# Design review: a minibinder for a CheW-like protein

The target was a CheW-like domain-containing protein from Chloroflexales.

Target sequence: MPSDYRILGVTLGPTLFGVVQSQVETVGLVDPADPPADMHGRSLVCRELGPMLGTPPQPLPTRRHALIVALRRRSVALLIDRIDSLYLENQPEIQMLAPLLAQRLARPWFLGAVIYQDAPLLLLDLRRIATDVMIGAV

Starting binder: SITPKEFVKNSKKDIIEEFKRQGKPISDEKADEIVDSVEKKINDKMTKIEPEQAIVLLMFYVLQEM

Predicted complex (target, then binder):
Amino acid sequence: MPSDYRILGVTLGPTLFGVVQSQVETVGLVDPADPPADMHGRSLVCRELGPMLGTPPQPLPTRRHALIVALRRRSVALLIDRIDSLYLENQPEIQMLAPLLAQRLARPWFLGAVIYQDAPLLLLDLRRIATDVMIGAV
Amino acid sequence: SITPKEFVKNSKKDIIEEFKRQGKPISDEKADEIVDSVEKKINDKMTKIEPEQAIVLLMFYVLQEM
């Protein structure tokens, strides 16, 4: 396991997902109408993460919490409802996708799951999601 | 979206193949028991799921049965 596999909670409507902290370059507030520049001087590409994962659309505030994901040549802002630190043991056991079952995913946006509060917490693959946003696959 | 019952019922073959891949082949009757157990566990958390989420939950609960 990577040494930076601390898990953050990401709320999208009624649903909580987990993300591995090392996949997040930074967290911030973003105005999607006027996104800040990334490290390459380009405006961040912004996308609502909730609808990509099937949450219903909702009226949204002007400024959004965002997960900034740095790809090789640019950064993507994935807009979310809330982020929290989760109370988990250090280095929780991640149940990774088995290869046979992973072949069934049309969109490989999940790393696996961890146990949180006696239930599975689904872990997003933010790098894959951000990549698909950048290439227009979404 | 689909119900956990619909998804897990349609995944019985994949469950049997995963146990075989792990070197722990199971009977058809044991597979039915696992399907019922996994369906209940997913349904306790939600009554509707997106297909990709369902696959991850299936993997999670099936591996716990091993």

All structures and rankings described here came from prediction, and none reflects a measured affinity.

## The binder's third helix

The first mutant carried p.Val56Ser in helix 3. The starting design could not be placed reliably on the target, so none of its residues, Val56 included, had contacts that could be assigned. The mutant ranked worse. Its placement was also uncertain, leaving no structural account of the result.

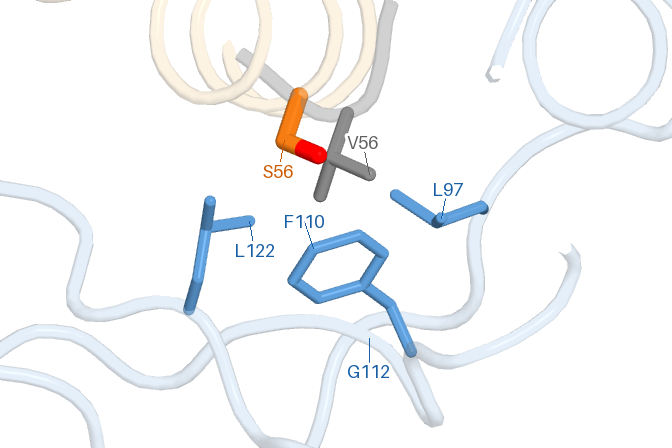
Binder replacement p.Val56Ser with target Leu97, Phe110, Gly112 and Leu122; in close-ups the old side chain is gray, the new one orange and target residues blue. Only one of the repeated predictions is pictured each time, with dashes for its possible hydrogen bonds; the description keeps to bonds found in a majority of the models.

With p.Leu57Pro, the neighboring leucine of the starting design became proline. This came out behind in the prediction, still without a dependable binding mode. Proline lacks the backbone NH that a helix uses for hydrogen bonding, so it may have disturbed helix 3.

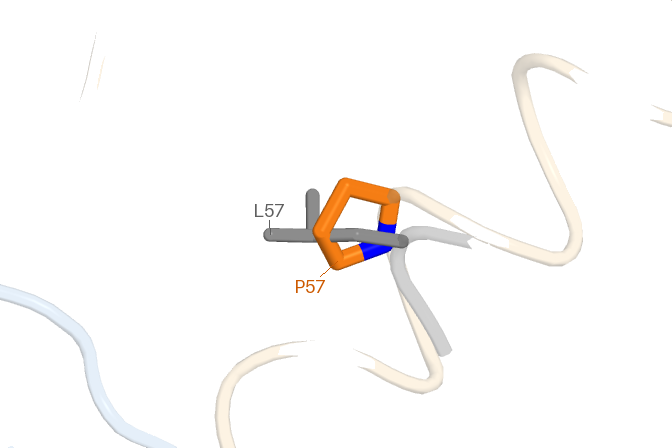
Binder replacement p.Leu57Pro, with the old binder overlaid on the new pose and no target residue near enough to draw.

Next, p.Ile55Trp put a large aromatic side chain on the same helix. The calculation disfavored it. The complex remained too uncertain to show why.

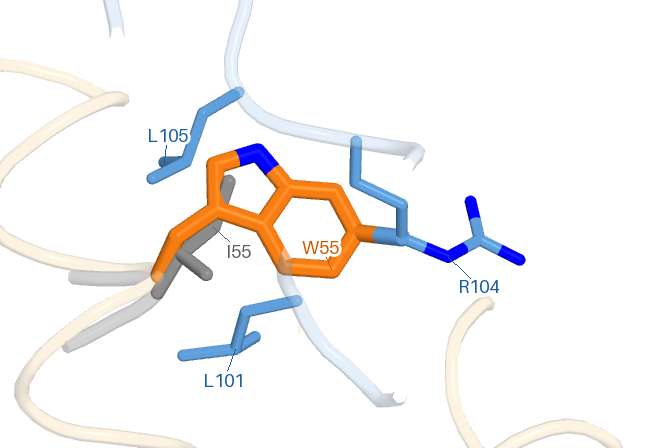
Binder replacement p.Ile55Trp with target Leu101, Arg104 and Leu105.

The replacement p.Gln53Leu exchanged a polar amide on helix 3 for a hydrophobic branch. It was expected to hurt, and again there were no trustworthy contacts to interpret.

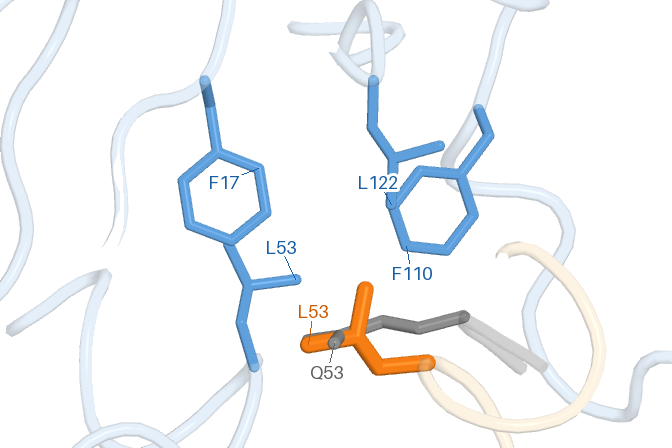
Binder replacement p.Gln53Leu with target Phe17, Leu53, Phe110 and Leu122.

In p.Leu57Phe, position 57 stayed hydrophobic but acquired a ring. The mutant ranked below the starting design, which remained the running best. Its position on the target was unresolved as well.

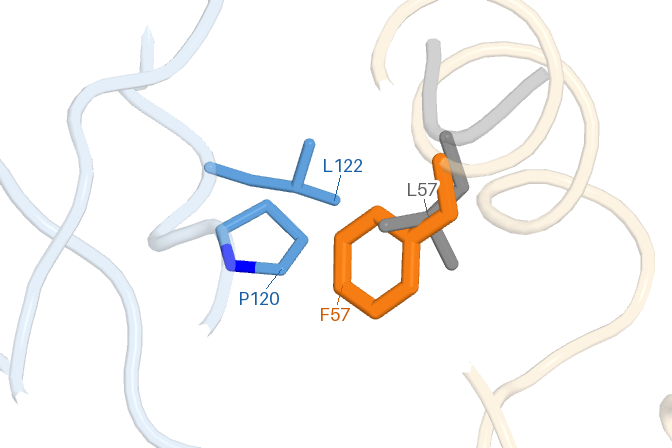
Binder replacement p.Leu57Phe with target Pro120 and Leu122.

Then p.Glu52Asp shortened an acidic side chain on helix 3 by one methylene. This mutant came out far ahead in the prediction and became the running best. The binder now had a defined pose, with Asp52 resting against target Leu105, Ala106 and Phe110 and hydrogen bonding to the backbone of Ala106 and Arg107. The shorter side chain probably held its carboxylate at a suitable distance from this loop's NH groups while letting the helix sit close.

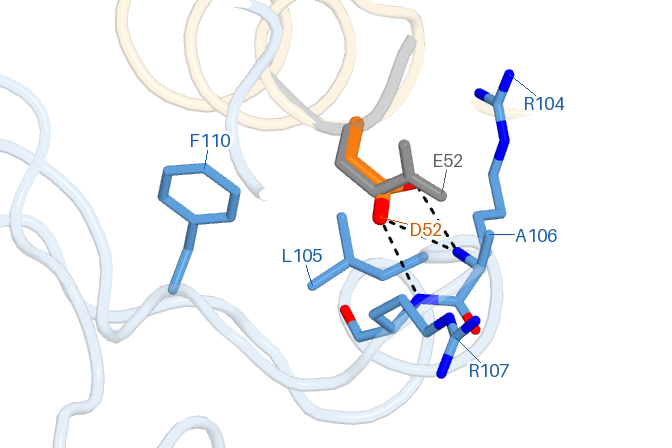
Binder replacement p.Glu52Asp with target Arg104, Leu105, Ala106, Arg107 and Phe110.

## The C-terminal turns of helix 3

Binder Met59 lay against target Leu97 and Leu101, and p.Met59Asn made it shorter and polar. The mutant was expected to be a stronger binder, and the replacement was carried forward. Asn59 still touched both leucines and added hydrogen bonds to the backbone of target Met96 and Ala98. Loops often leave backbone groups available even where their side chains are hydrophobic, and a small amide seemed well suited to pair with these.

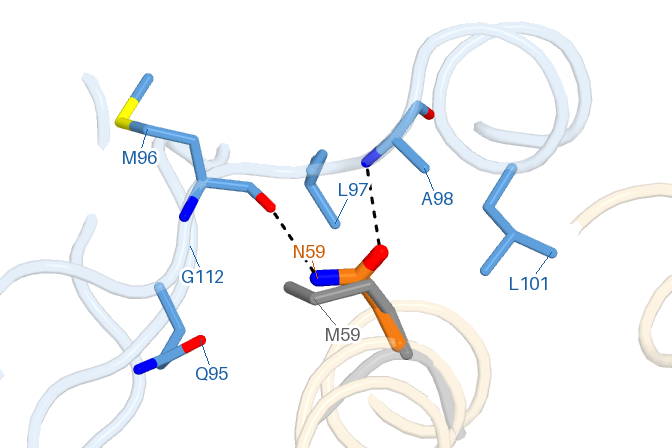
Binder replacement p.Met59Asn with target Met96, Leu97, Ala98 and Leu101.

The replacement p.Tyr61Phe removed the hydroxyl from a ring that contacted target Pro120. The ranking was essentially unchanged, and the running best kept tyrosine. Phe61 met the same proline, suggesting that the contact did not depend on the hydroxyl.

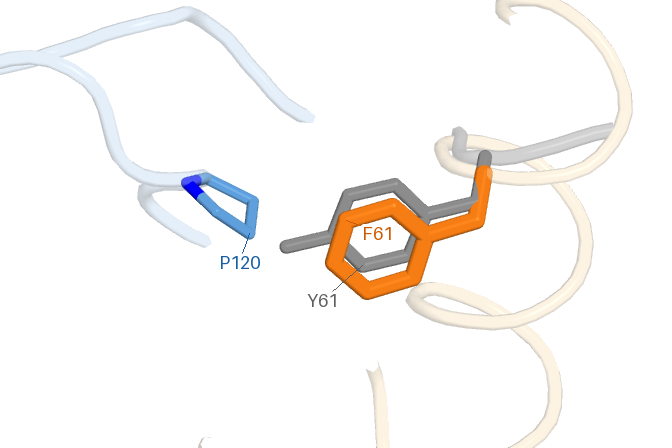
Binder replacement p.Tyr61Phe with target Pro120.

Near the end of the helix, p.Leu63Gln altered a leucine that only grazed target Gln95 and Met96. It ranked better and joined the running best. Gln63 formed a hydrogen bond to the backbone of target Met96, apparently turning a marginal hydrophobic contact into a useful polar one.

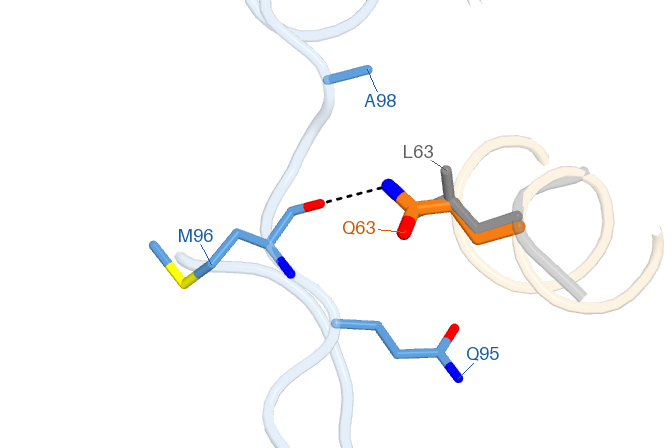
Binder replacement p.Leu63Gln with target Gln95, Met96 and Ala98.

## The flanks at target Arg104 and Pro120

Binder Ile55 touched target Leu101, Arg104 and Leu105, and p.Ile55Leu substituted its isomer. The calculation disfavored the change. Leu55 reached the same residues, so the contacts did not explain the loss, although moving the branch point may have subtly altered the fit.

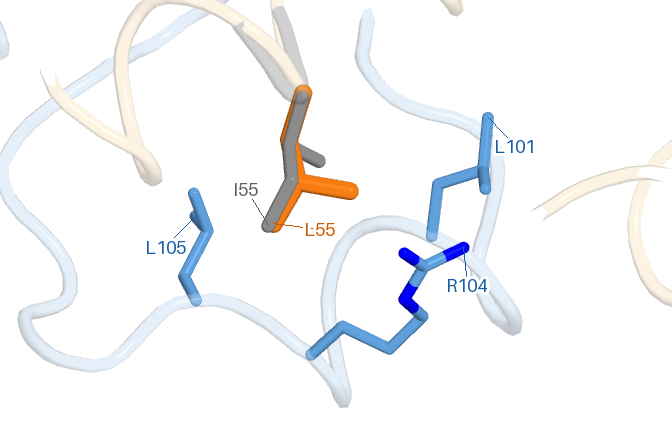
Binder replacement p.Ile55Leu with target Leu101, Arg104 and Leu105.

On binder helix 1, p.Asp14Ala removed a carboxylate that formed a salt bridge with target Arg104. This mutant was expected to be a weaker binder. Ala14 and binder Leu58 each picked up contact with target Leu101, but that packing apparently could not make up for the missing charge pair.

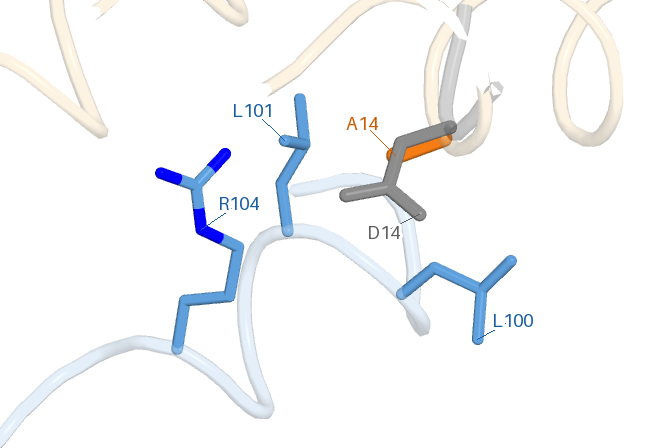
Binder replacement p.Asp14Ala with target Leu100, Leu101 and Arg104.

Back on helix 3, p.Leu57Met changed a residue that sat against target Pro120 and Leu122. The calculation favored it, and it was adopted into the running best. Met57 had the same partners, so the reason was not evident from the contacts. An unbranched, flexible chain may have settled against them more easily.

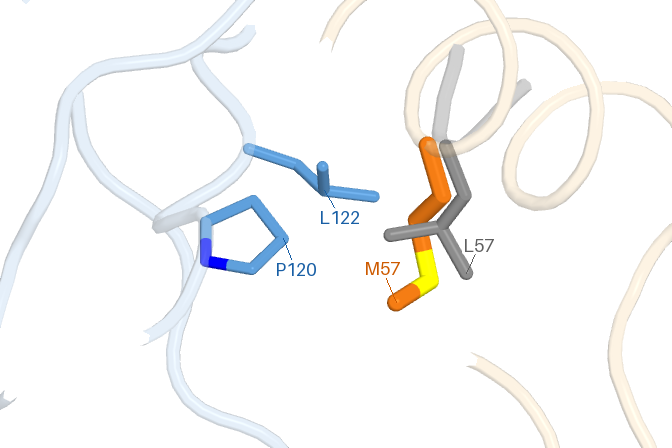
Binder replacement p.Leu57Met with target Pro120 and Leu122.

In that design, binder Asp14 touched target Leu101 and Arg104 and was salt bridged to the arginine. The replacement p.Asp14Glu preserved the charge on a longer side chain. It ranked far worse. Glu14 retained the salt bridge and the packing against Arg104 but lost contact with Leu101. Taken with the alanine result, this suggested that both charge and short reach mattered, though the contact change was small for so large a drop.

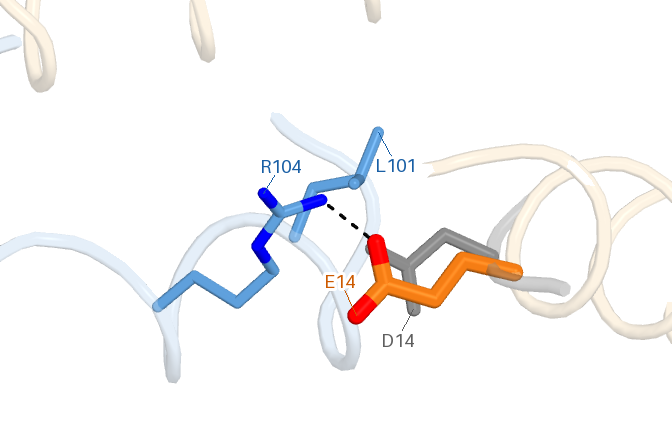
Binder replacement p.Asp14Glu with target Leu101 and Arg104.

## The surface around target Leu97, Phe110 and Leu122

Binder Val56 nestled among target Leu97, Phe110, Gly112 and Leu122, and p.Val56Glu placed an acid there. The mutant fell far behind in the prediction. Glu56 still met Leu97, Phe110 and Leu122 but no longer Gly112, while binder Ile55 gained contact with Leu97. The likely cost was stripping water from a carboxylate in a hydrophobic site with no compensating charge.

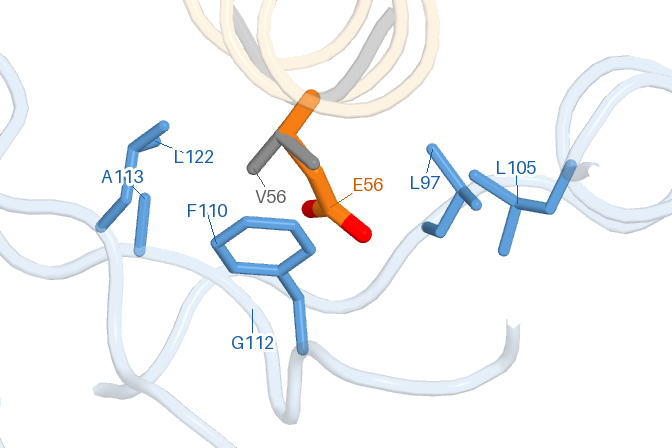
Binder replacement p.Val56Glu with target Leu97, Phe110, Gly112 and Leu122.

With p.Asn59Tyr, an aromatic ring replaced the amide that bonded to the backbone of target Met96 and Ala98 and touched Leu97 and Leu101. The mutant was expected to be a much weaker binder. Tyr59 lay against Ala98 and Leu101 without those hydrogen bonds, and the binder shifted. Its Gln53 lost both a hydrogen bond to the backbone of target Leu53 and contact with Leu122, and its Ile55 parted from target Arg104. Binder Glu50, Val56 and Phe60 found new contacts with target Leu53, Leu105 and Met96, respectively. The ring was probably too bulky for a site that had accommodated methionine and asparagine.

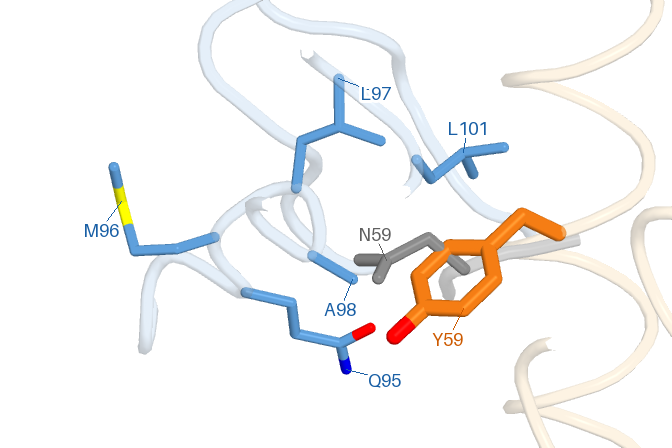
Binder replacement p.Asn59Tyr with target Met96, Leu97, Ala98 and Leu101.

The replacement p.Gln53Ala trimmed a side chain that lay across target Phe17, Phe110 and Leu122 and hydrogen bonded to the backbone of target Leu53. It was strongly disfavored by the calculation. Ala53 reached only Phe110, although binder Glu50 gained contact with target Leu53. Glutamine seemed to supply both packing and a polar anchor. Leucine, whose side chain cannot make that bond, had also ranked worse, albeit in a design with no settled pose.

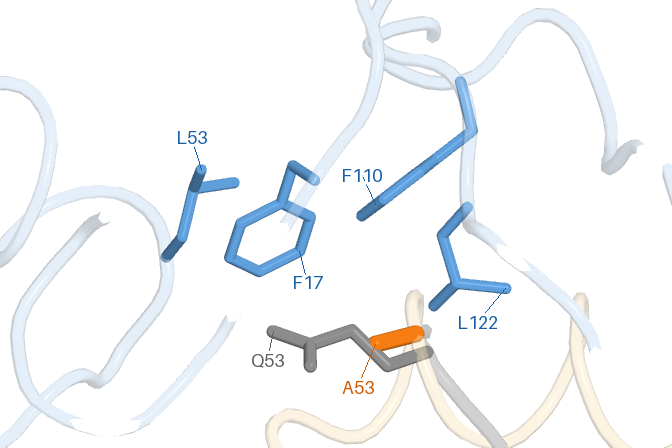
Binder replacement p.Gln53Ala with target Phe17, Leu53, Phe110 and Leu122.

In p.Met57His, an imidazole took the place of the methionine beside target Pro120 and Leu122. The mutant came out about level, so Met57 stayed. His57 touched the same pair, suggesting that this position did not strictly require a hydrophobic side chain.

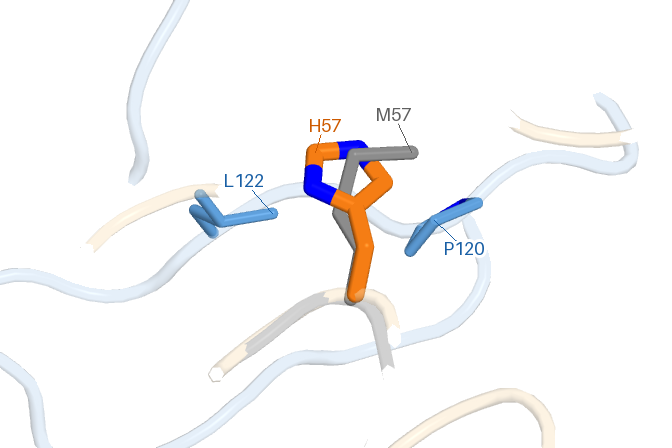
Binder replacement p.Met57His with target Pro120 and Leu122.

## The interface as a whole

The best design overall carried p.Glu52Asp + p.Leu57Met + p.Met59Asn + p.Leu63Gln. It ranked far better than the start, and its interface was predicted with confidence.

Final binder: SITPKEFVKNSKKDIIEEFKRQGKPISDEKADEIVDSVEKKINDKMTKIEPDQAIVMLNFYVQQEM

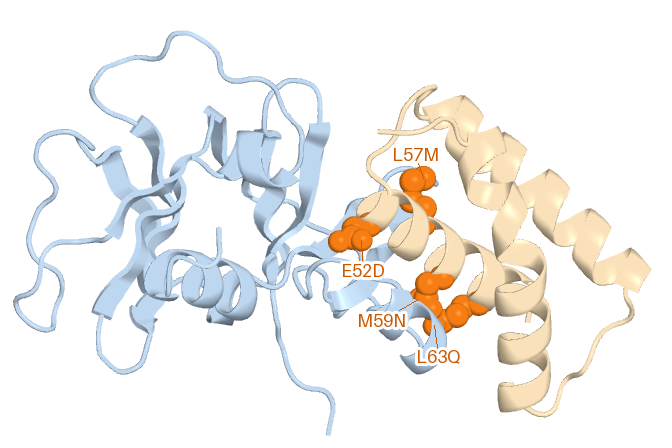
The whole final complex, with the target pale blue, the binder pale orange and side chains that differ from the start as orange spheres.

The predictions favored a helix that covered the target's hydrophobic surface while polar side chains bonded to nearby backbone. Binder Asp52 paired with target Ala106 and Arg107, Gln53 with target Leu53, Asn59 with target Met96 and Ala98, and Gln63 with target Met96. Among the binder's hydrophobic positions, the calculation preferred a compact valine at 56 and isoleucine at 55. On helix 1, it preferred the short acid Asp14 opposite target Arg104.

Binder positions facing target Pro120 allowed more latitude, with methionine or histidine at 57 and tyrosine or phenylalanine at 61 ranking alike. Binder Phe60 contacted target Gln95, Ile115 and Pro120, Glu17 met target Leu100, and Glu50 met target Gly54, but these positions were never varied.

The predictions argued most strongly against an acid at binder position 56, a bulky ring at 59, truncation at 53 and a longer acid at 14. They also disfavored removing the charge at 14 and, in the starting design, serine at 56, tryptophan at 55, and proline or phenylalanine at 57. Even conservative replacements mattered: at both 14 and 52, the calculation favored aspartate over glutamate by a wide margin.